Side-chain swaps in a minibinder against phosphoesterase HXTX

A phenylalanine on one of the target's helices stands out in a site otherwise rich in aspartate and glutamate. The target is phosphoesterase HXTX from Haloferacales, possibly a single domain of the protein, and the binder is a helical minibinder of 94 residues. All structures and outcomes here are computed, and none has been tested experimentally.

Target sequence: MRNTTLFFRSPESVSVYSLNVPVPGGVRRLASELHPRLTAFDTVRDRHTLVAKRLGDDSLDRHRERLRLPLRDVSPFEARVTEIDFFERPTKGSAPVVYLVVESPGLFALHDRLCEEFGSIDGLEGDDYVPHVTLARGGTLEDAEALAALDIDPVTWTVSTLDLWNGKFRESAATLRLR

Starting binder sequence: MSEEELRRILEYFIRALSNASKMSRSEMIKLFDDIEEFMRAYGDERLLKSAEEMRREFERLMAEGERKKAVRVLRRALRKFQRVLVRLRDRLRR

Predicted structure:
Amino acid sequence: MRNTTLFFRSPESVSVYSLNVPVPGGVRRLASELHPRLTAFDTVRDRHTLVAKRLGDDSLDRHRERLRLPLRDVSPFEARVTEIDFFERPTKGSAPVVYLVVESPGLFALHDRLCEEFGSIDGLEGDDYVPHVTLARGGTLEDAEALAALDIDPVTWTVSTLDLWNGKFRESAATLRLR
Amino acid sequence: MSEEELRRILEYFIRALSNASKMSRSEMIKLFDDIEEFMRAYGDERLLKSAEEMRREFERLMAEGERKKAVRVLRRALRKFQRVLVRLRDRLRR
């Protein structure tokens, strides 16, 4: 793993920034309620993210500039968490990945606009994009199927801001308001 | 196809996704029929083949008595198809 010092230029093959949808308190509470059922997995997330688009390696200022046009006419839109599902074979990391399914026509539309500007990552984006909030990963398929069989109370919210997220420092570098 | 017609189709499939666990087998098969008809009409052969594969997996799971797993396959298909409809709608609005 490479350090993030000021004197080291990031490997160009690793995305430093993403554009994220803030995860609302209702979704975080839902994840917290599920936690006892997640302890069988190797890794359980305690900080939840919802990625709208990975932006690649560039400066913060360049990303902000490139985002101006794609976001100009994007209005607030609805998102919902409705069920649990899992990825059997994620592109990276341990398997399976148990997640909350996000349904949002607005998020799909946003993602497609951003792919026009930033390109798309094969297997993760474009036609392959699955909006989700990861709960846990690494374990048995049987445990993942048991979670996916649970009924959950849907959580709906309005997306009115986006976070320009620095994945290396795991923090929001900027908040962008939708009109 | 008109934007109004596409909106109605999108709303239909969003409602189907919400109700999938309560549907009969025949209702779920009809959804696959509708998906395939749409993909055939709009010429995306790759997506049509994907839908046909998911339908076969759905039918296999139903025959094995694995209804919950079969409904999950239907939900995944509906979400994939919904994405296609959103893209088409966005193109029509341009």

The phenylalanine is target F108, which shares a helical surface with P105, A109, D112 and E116. The site also takes in strand residues E83, D85 and E103, loop residues G126, D127 and D128, and E145 on another helix. The starting binder meets it mainly through the arginine-rich helix 4. Each trial applies one or more swaps to the baseline, the best design so far, and is compared with it.

Trial 1. Q82V leaves predicted affinity about the same. Binder Q82, on helix 4, only grazes target P105, and valine makes no consistent contact. Elsewhere, binder S18 gains a hydrogen bond to target R80, while binder R87 stops resting against target D112. The glutamine appears to contribute little in this design, and the swap is not kept.

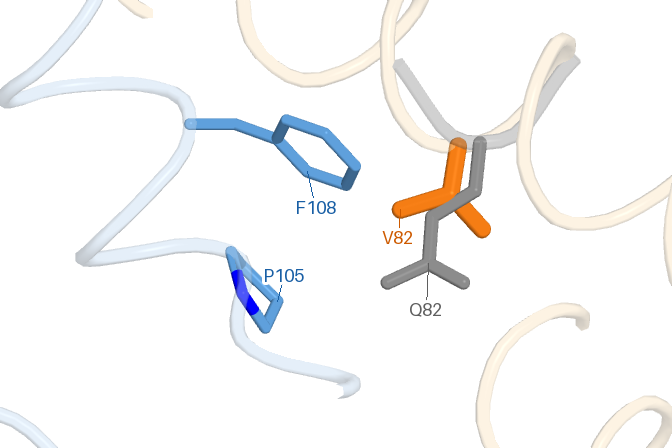
Q82V with target P105 and F108, showing the old side chain in gray, the new one in orange and the target's residues in blue. Throughout, dashed lines are the polar contacts of just the one model drawn; only those that persist from model to model count as bonds in the text.

Trial 2. With I14M+D44S, the modelled interaction gets stronger. On binder helix 1, I14 brushes target P105, whereas M14 has no regular partner. Loop residue D44 has none either, but S44 lightly touches target D127, and binder R46 gains a salt bridge to target D128. Removing a negative charge near this acidic loop may ease its approach, although neither swap is tested alone. The pair becomes the baseline.

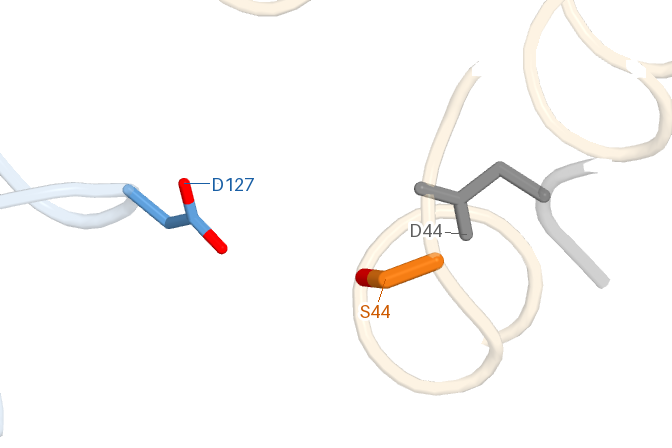
The D44S swap with target D127.

Trial 3. L17K is level with the baseline by the score. Binder L17, on helix 1, lies against target E103, and lysine turns that contact into a salt bridge. Meanwhile, binder V86 loses its contact with target F108 and A109. The new charge pair may be offset by the lost nonpolar contact, and L17 stays.

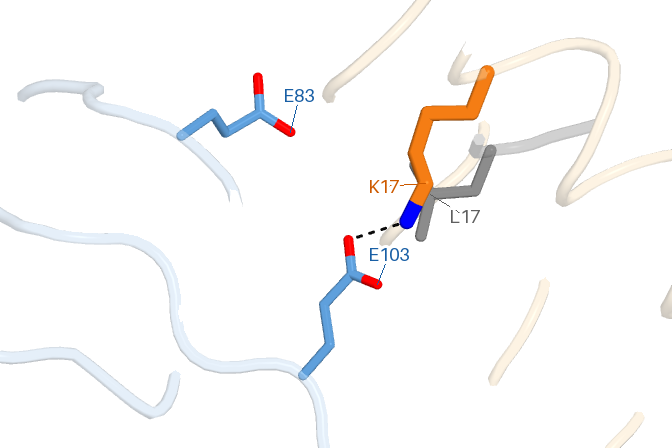
The L17K swap with target E83 and E103.

Trial 4. Predicted affinity is much lower for R72V+R89Q. On helix 4, binder R72 lies along target D85 and F86, while the shorter valine hardly reaches D85. Binder R89 only skims target P105, and glutamine has no lasting contact. Binder L47 also leaves target D127, and binder R76 loses a salt bridge to target E88. Position 72 gives up more and is the likelier cause, but the trial cannot separate the swaps. Both are dropped.

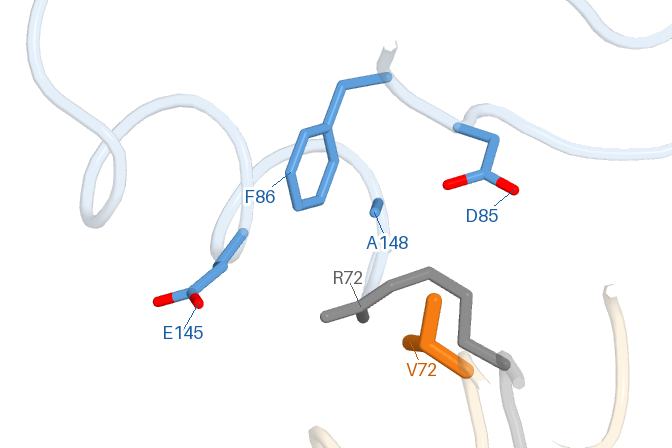
The R72V swap with target D85, F86, E145 and A148.

Trial 5. R72Y alone is expected to hurt greatly. The binder can no longer be placed reliably on the target, so no new contacts can be set against those of R72 with D85 and F86. Since a large ring fails here, bulk is evidently not enough. Together with the valine result, this suggests that the position needs arginine's flexible reach, its positive charge or both. R72 remains.

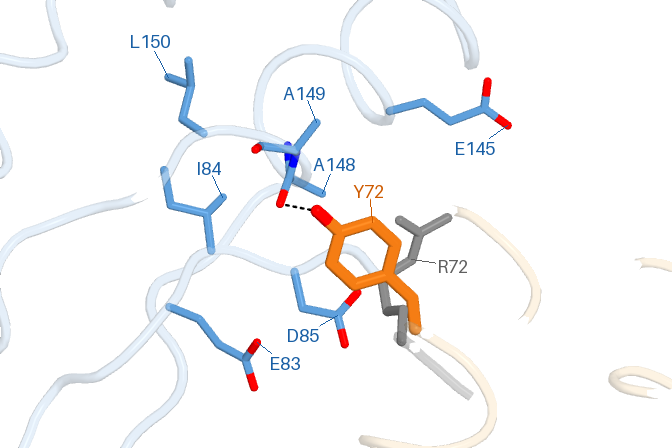
The R72Y swap with target E83, I84, D85, E145, A148, A149 and L150.

Trial 6. R79K+R87Q is far inferior by the score, and the binding arrangement becomes uncertain. In the baseline, binder R79 forms salt bridges with target E83 and D85 and rests on V101. Further along helix 4, R87 pairs with target D112 and D127. Lysine keeps the charge but lacks the broad guanidinium group that can span neighboring carboxylates, and glutamine has no charge. Either loss could be responsible, and neither swap is kept.

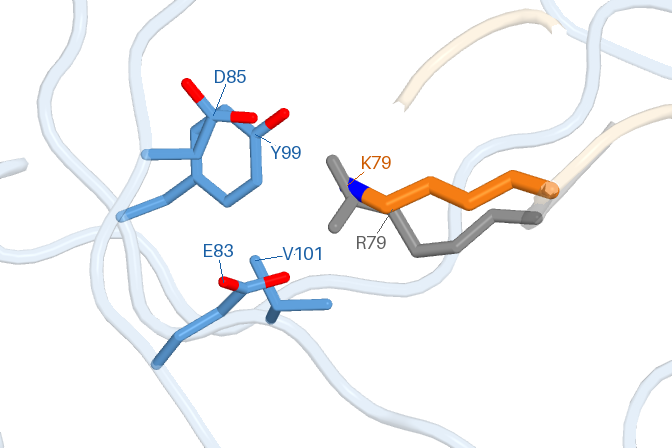
The R79K swap with target E83, D85, Y99 and V101.

Trial 7. The modelled interaction gets weaker with R75N+V86L, both on helix 4. Binder R75 lies against target E83 and forms a salt bridge with it, whereas asparagine makes no stable contact. Binder V86 touches target P105, F108 and A109, but leucine retains only P105, perhaps because the larger side chain fits this patch less well. Binder R76 also loses target E88. Both swaps remove contacts, so the cost cannot be assigned to one, and the baseline stands.

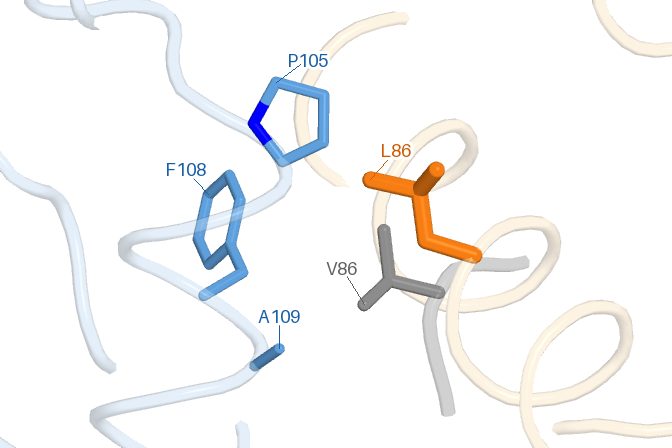
The V86L swap with target P105, F108 and A109.

Trial 8. R76V+Q82I gives much lower predicted affinity, with no dependable placement of the binder. In the baseline, binder R76 pairs with target D85 and E88 and hydrogen-bonds to the backbone of F86, while binder Q82 now sits against target F108. A valine side chain can make none of those polar bonds. Valine at position 82 was tolerated earlier, which points toward R76V as the cause, though isoleucine is not tested alone. The pair is discarded.

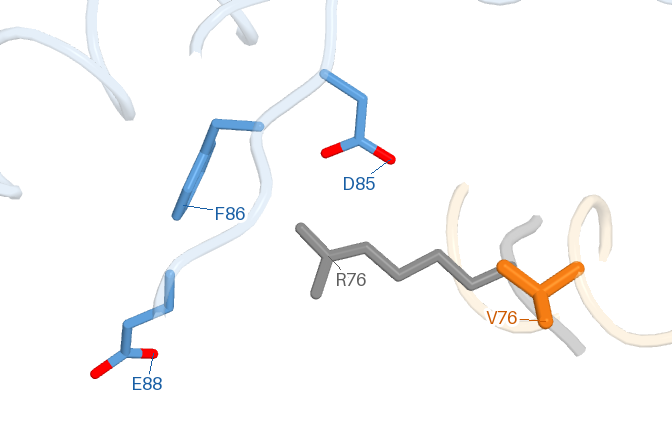
The R76V swap with target D85, F86 and E88.

Trial 9. K80R is expected to make little difference. Binder K80, on helix 4, makes only glancing contact with target D127. Arginine hydrogen-bonds to the D127 backbone and forms a salt bridge with D128. These added contacts do not explain the unchanged result, and K80 is retained.

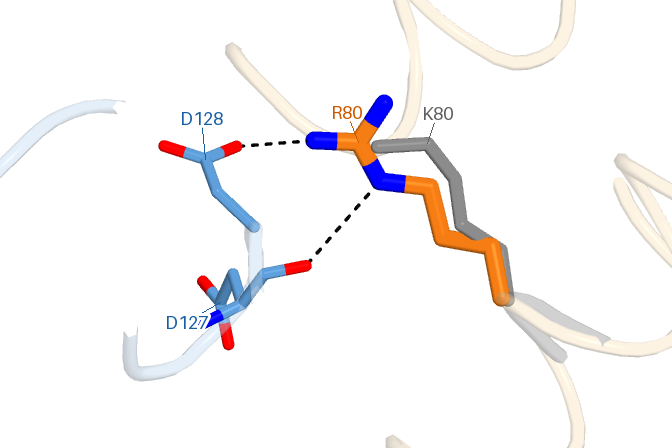
The K80R swap with target D127 and D128.

Trial 10. By the score, R76H+R83N is inferior. Binder H76 still touches and hydrogen-bonds to target D85, but lacks arginine's salt bridges and its bond to the F86 backbone. Binder R83, on helix 4, lies against target F108, G126 and D127, pairs with D112 and hydrogen-bonds to the G126 backbone. The smaller asparagine keeps only F108. Binder D90 gains contact with target A109 and a salt bridge to R113, but comes close to the like-charged D112. Shortening either arginine could account for the decline, and both are left in place.

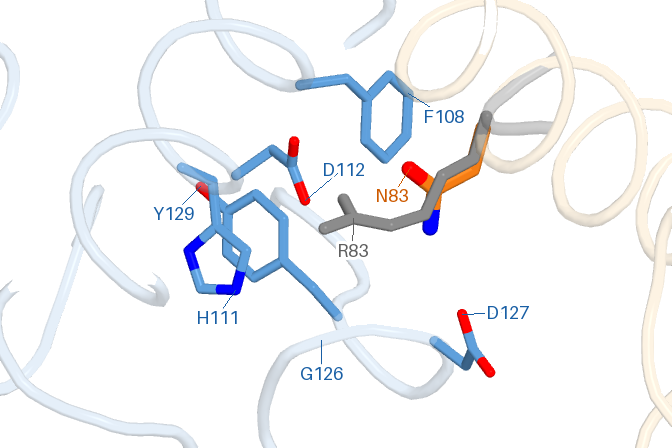
The R83N swap with target F108, H111, D112, G126, D127 and Y129.

Trial 11. With R79A, the modelled interaction gets much weaker, and the binder has no well-defined position. Alanine can neither pair with target E83 and D85 nor match arginine's reach toward V101. This single swap shows that the prediction depends heavily on R79. The earlier lysine result is consistent with a need for arginine specifically, but does not establish it. The baseline is unchanged.

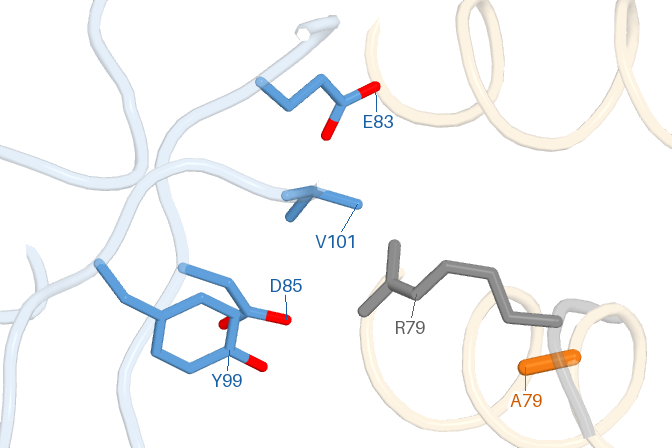
The R79A swap with target E83, D85, Y99 and V101.

Trial 12. Predicted affinity is much higher with R83Y. Tyrosine gives up arginine's salt bridge to target D112 and its hydrogen bond to the G126 backbone, but lies against F108, H111, D112, G126 and D127. A broad aromatic ring seems to fill this space between helix and loop better than arginine or the small asparagine. Binder K80 gains a salt bridge to target D128, and binder D90 gains one to R113 while approaching D112. Binder R76 and R87 lose their salt bridges to target E88 and D112, respectively. R83Y joins the baseline.

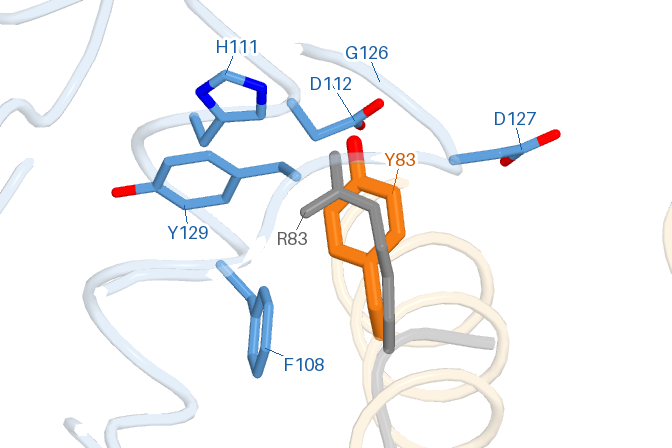
The R83Y swap with target F108, H111, D112, G126, D127 and Y129.

Trial 13. L47E+R91E is expected to hurt substantially. Binder L47, on helix 3, rests against target D127, and glutamate keeps that contact while bringing like charges together. Binder R91, near the end of helix 4, pairs with target D112 and E116 in this baseline, whereas glutamate engages neither. Binder K80 also loses target D128, and Y83 loses H111 and D112. Repulsion from the acidic surface is a plausible cause at either position, and the swaps are rejected.

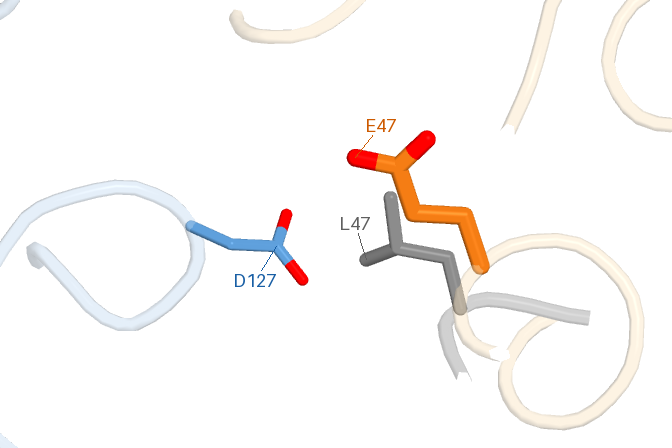
The L47E swap with target D127.

Trial 14. R75S+R91M ranks as far inferior by the score. Binder S75 loses the salt bridge to target E83, and M91 loses those to D112 and E116, with neither finding another partner. Binder R87 regains its salt bridge to D112, while binder D90 loses target R113. No acid is introduced, so removing positive charges appears costly in itself, although each swap's share is unknown. Both arginines stay.

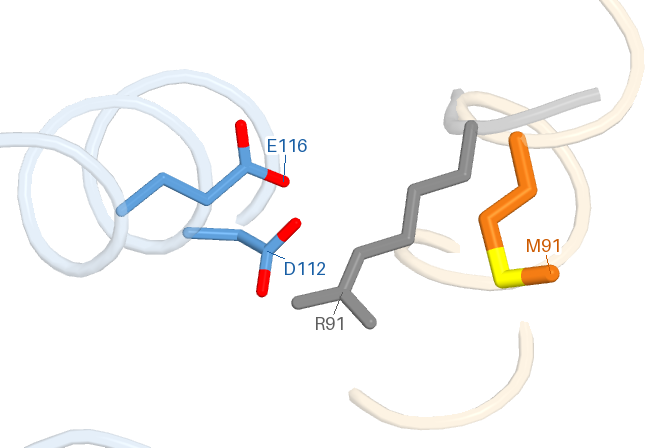
The R91M swap with target D112 and E116.

Trial 15. K69R+D90N is expected to help. On helix 4, binder R69 keeps lysine's salt bridge to target E145 and also lies against that residue. Binder D90 touches target A109 and pairs with R113, but sits close to the like-charged D112. Asparagine gives up the salt bridge and instead hydrogen-bonds to D112 and the A109 backbone, plausibly relieving the repulsion. Binder K68 gains contact with target A149, including a backbone hydrogen bond, and R72 pairs with E145, while R76 loses its bond to the target F86 backbone. Either swap may contribute, and both enter the baseline.

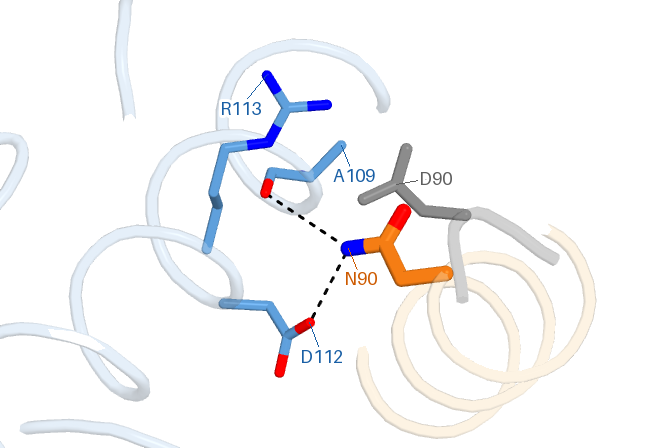
The D90N swap with target A109, D112 and R113.

Trial 16. L17M+R91Y lowers predicted affinity. Binder M17 lies against target E103 much as leucine does. Binder R91 has no persistent contact in this baseline, and neither does tyrosine, so the local contacts do not explain the result. Binder R79, however, loses the contact and salt bridge it now makes with E103. Methionine may disturb that pairing, or the loss of positive charge at position 91 may matter from a distance. Neither swap is carried forward.

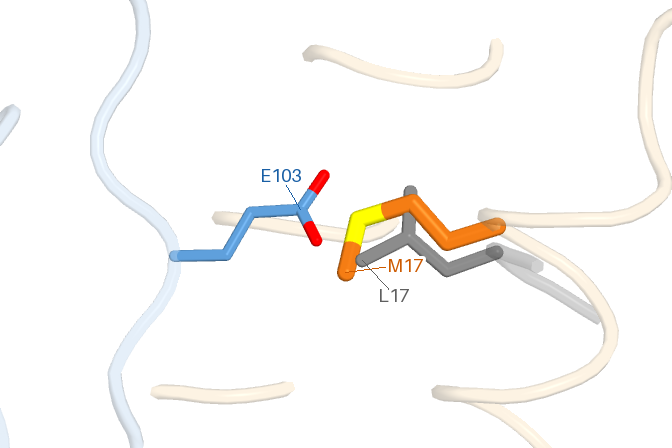
The L17M swap with target E103.

Trial 17. S18D leaves the modelled interaction essentially unchanged. Binder S18, on helix 1, just brushes target R80. Aspartate forms a salt bridge with it but also approaches the negatively charged target E103. Attraction and repulsion may cancel, and S18 stays.

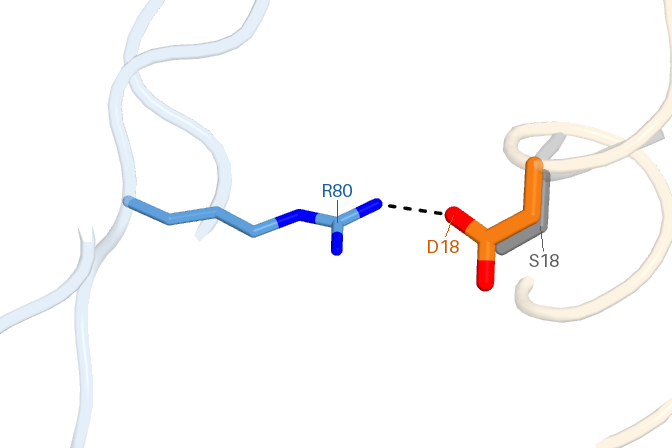
The S18D swap with target R80.

The best design is the baseline from trial 15, which carries I14M+D44S+K69R+R83Y+D90N. It is far superior to the starting binder by the score, and its interface is predicted with confidence. In that model, binder M14 rests against target P105, and binder K68 also pairs with target D151.

Final binder sequence: MSEEELRRILEYFMRALSNASKMSRSEMIKLFDDIEEFMRAYGSERLLKSAEEMRREFERLMAEGERKRAVRVLRRALRKFQYVLVRLRNRLRR

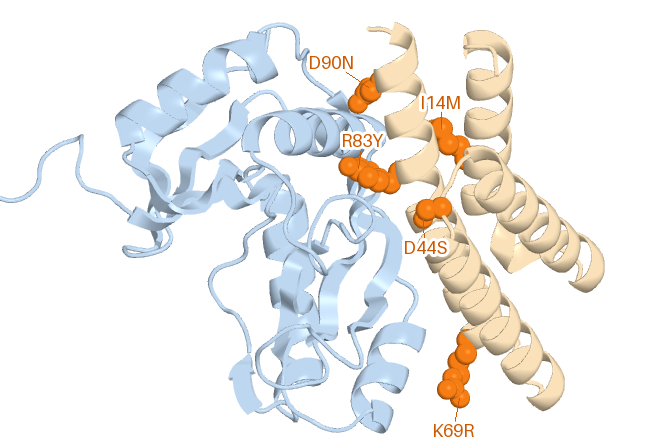
The final complex, with the target in pale blue, the binder in pale orange and the side chains that differ from the start as orange spheres.

The predictions favor a binder whose helix 4 presents long, positive side chains to the target's acids. The clearest cases are R79, facing target E83, D85 and E103, and R72, beside target D85 and E145. Paired swaps also support keeping R75, R76, R87 and R91, with less certainty. Near target F108, the preferred residue is a tyrosine at binder position 83, the only swap that brings a large predicted gain by itself. A compact valine at 86 appears to suit the adjacent patch. Arginine at 69 and neutral polar residues at 44 and 90 belong to favored pairs.

The predictions argue against shortening or neutralizing the central arginines, putting tyrosine at 72, or placing binder acids beside target D112 and D127. Extra salt bridges from binder positions 17, 18 and 80 bring no clear predicted gain. The favored design keeps the arginines along the target's acidic strands and fills the space beside F108 with an aromatic ring.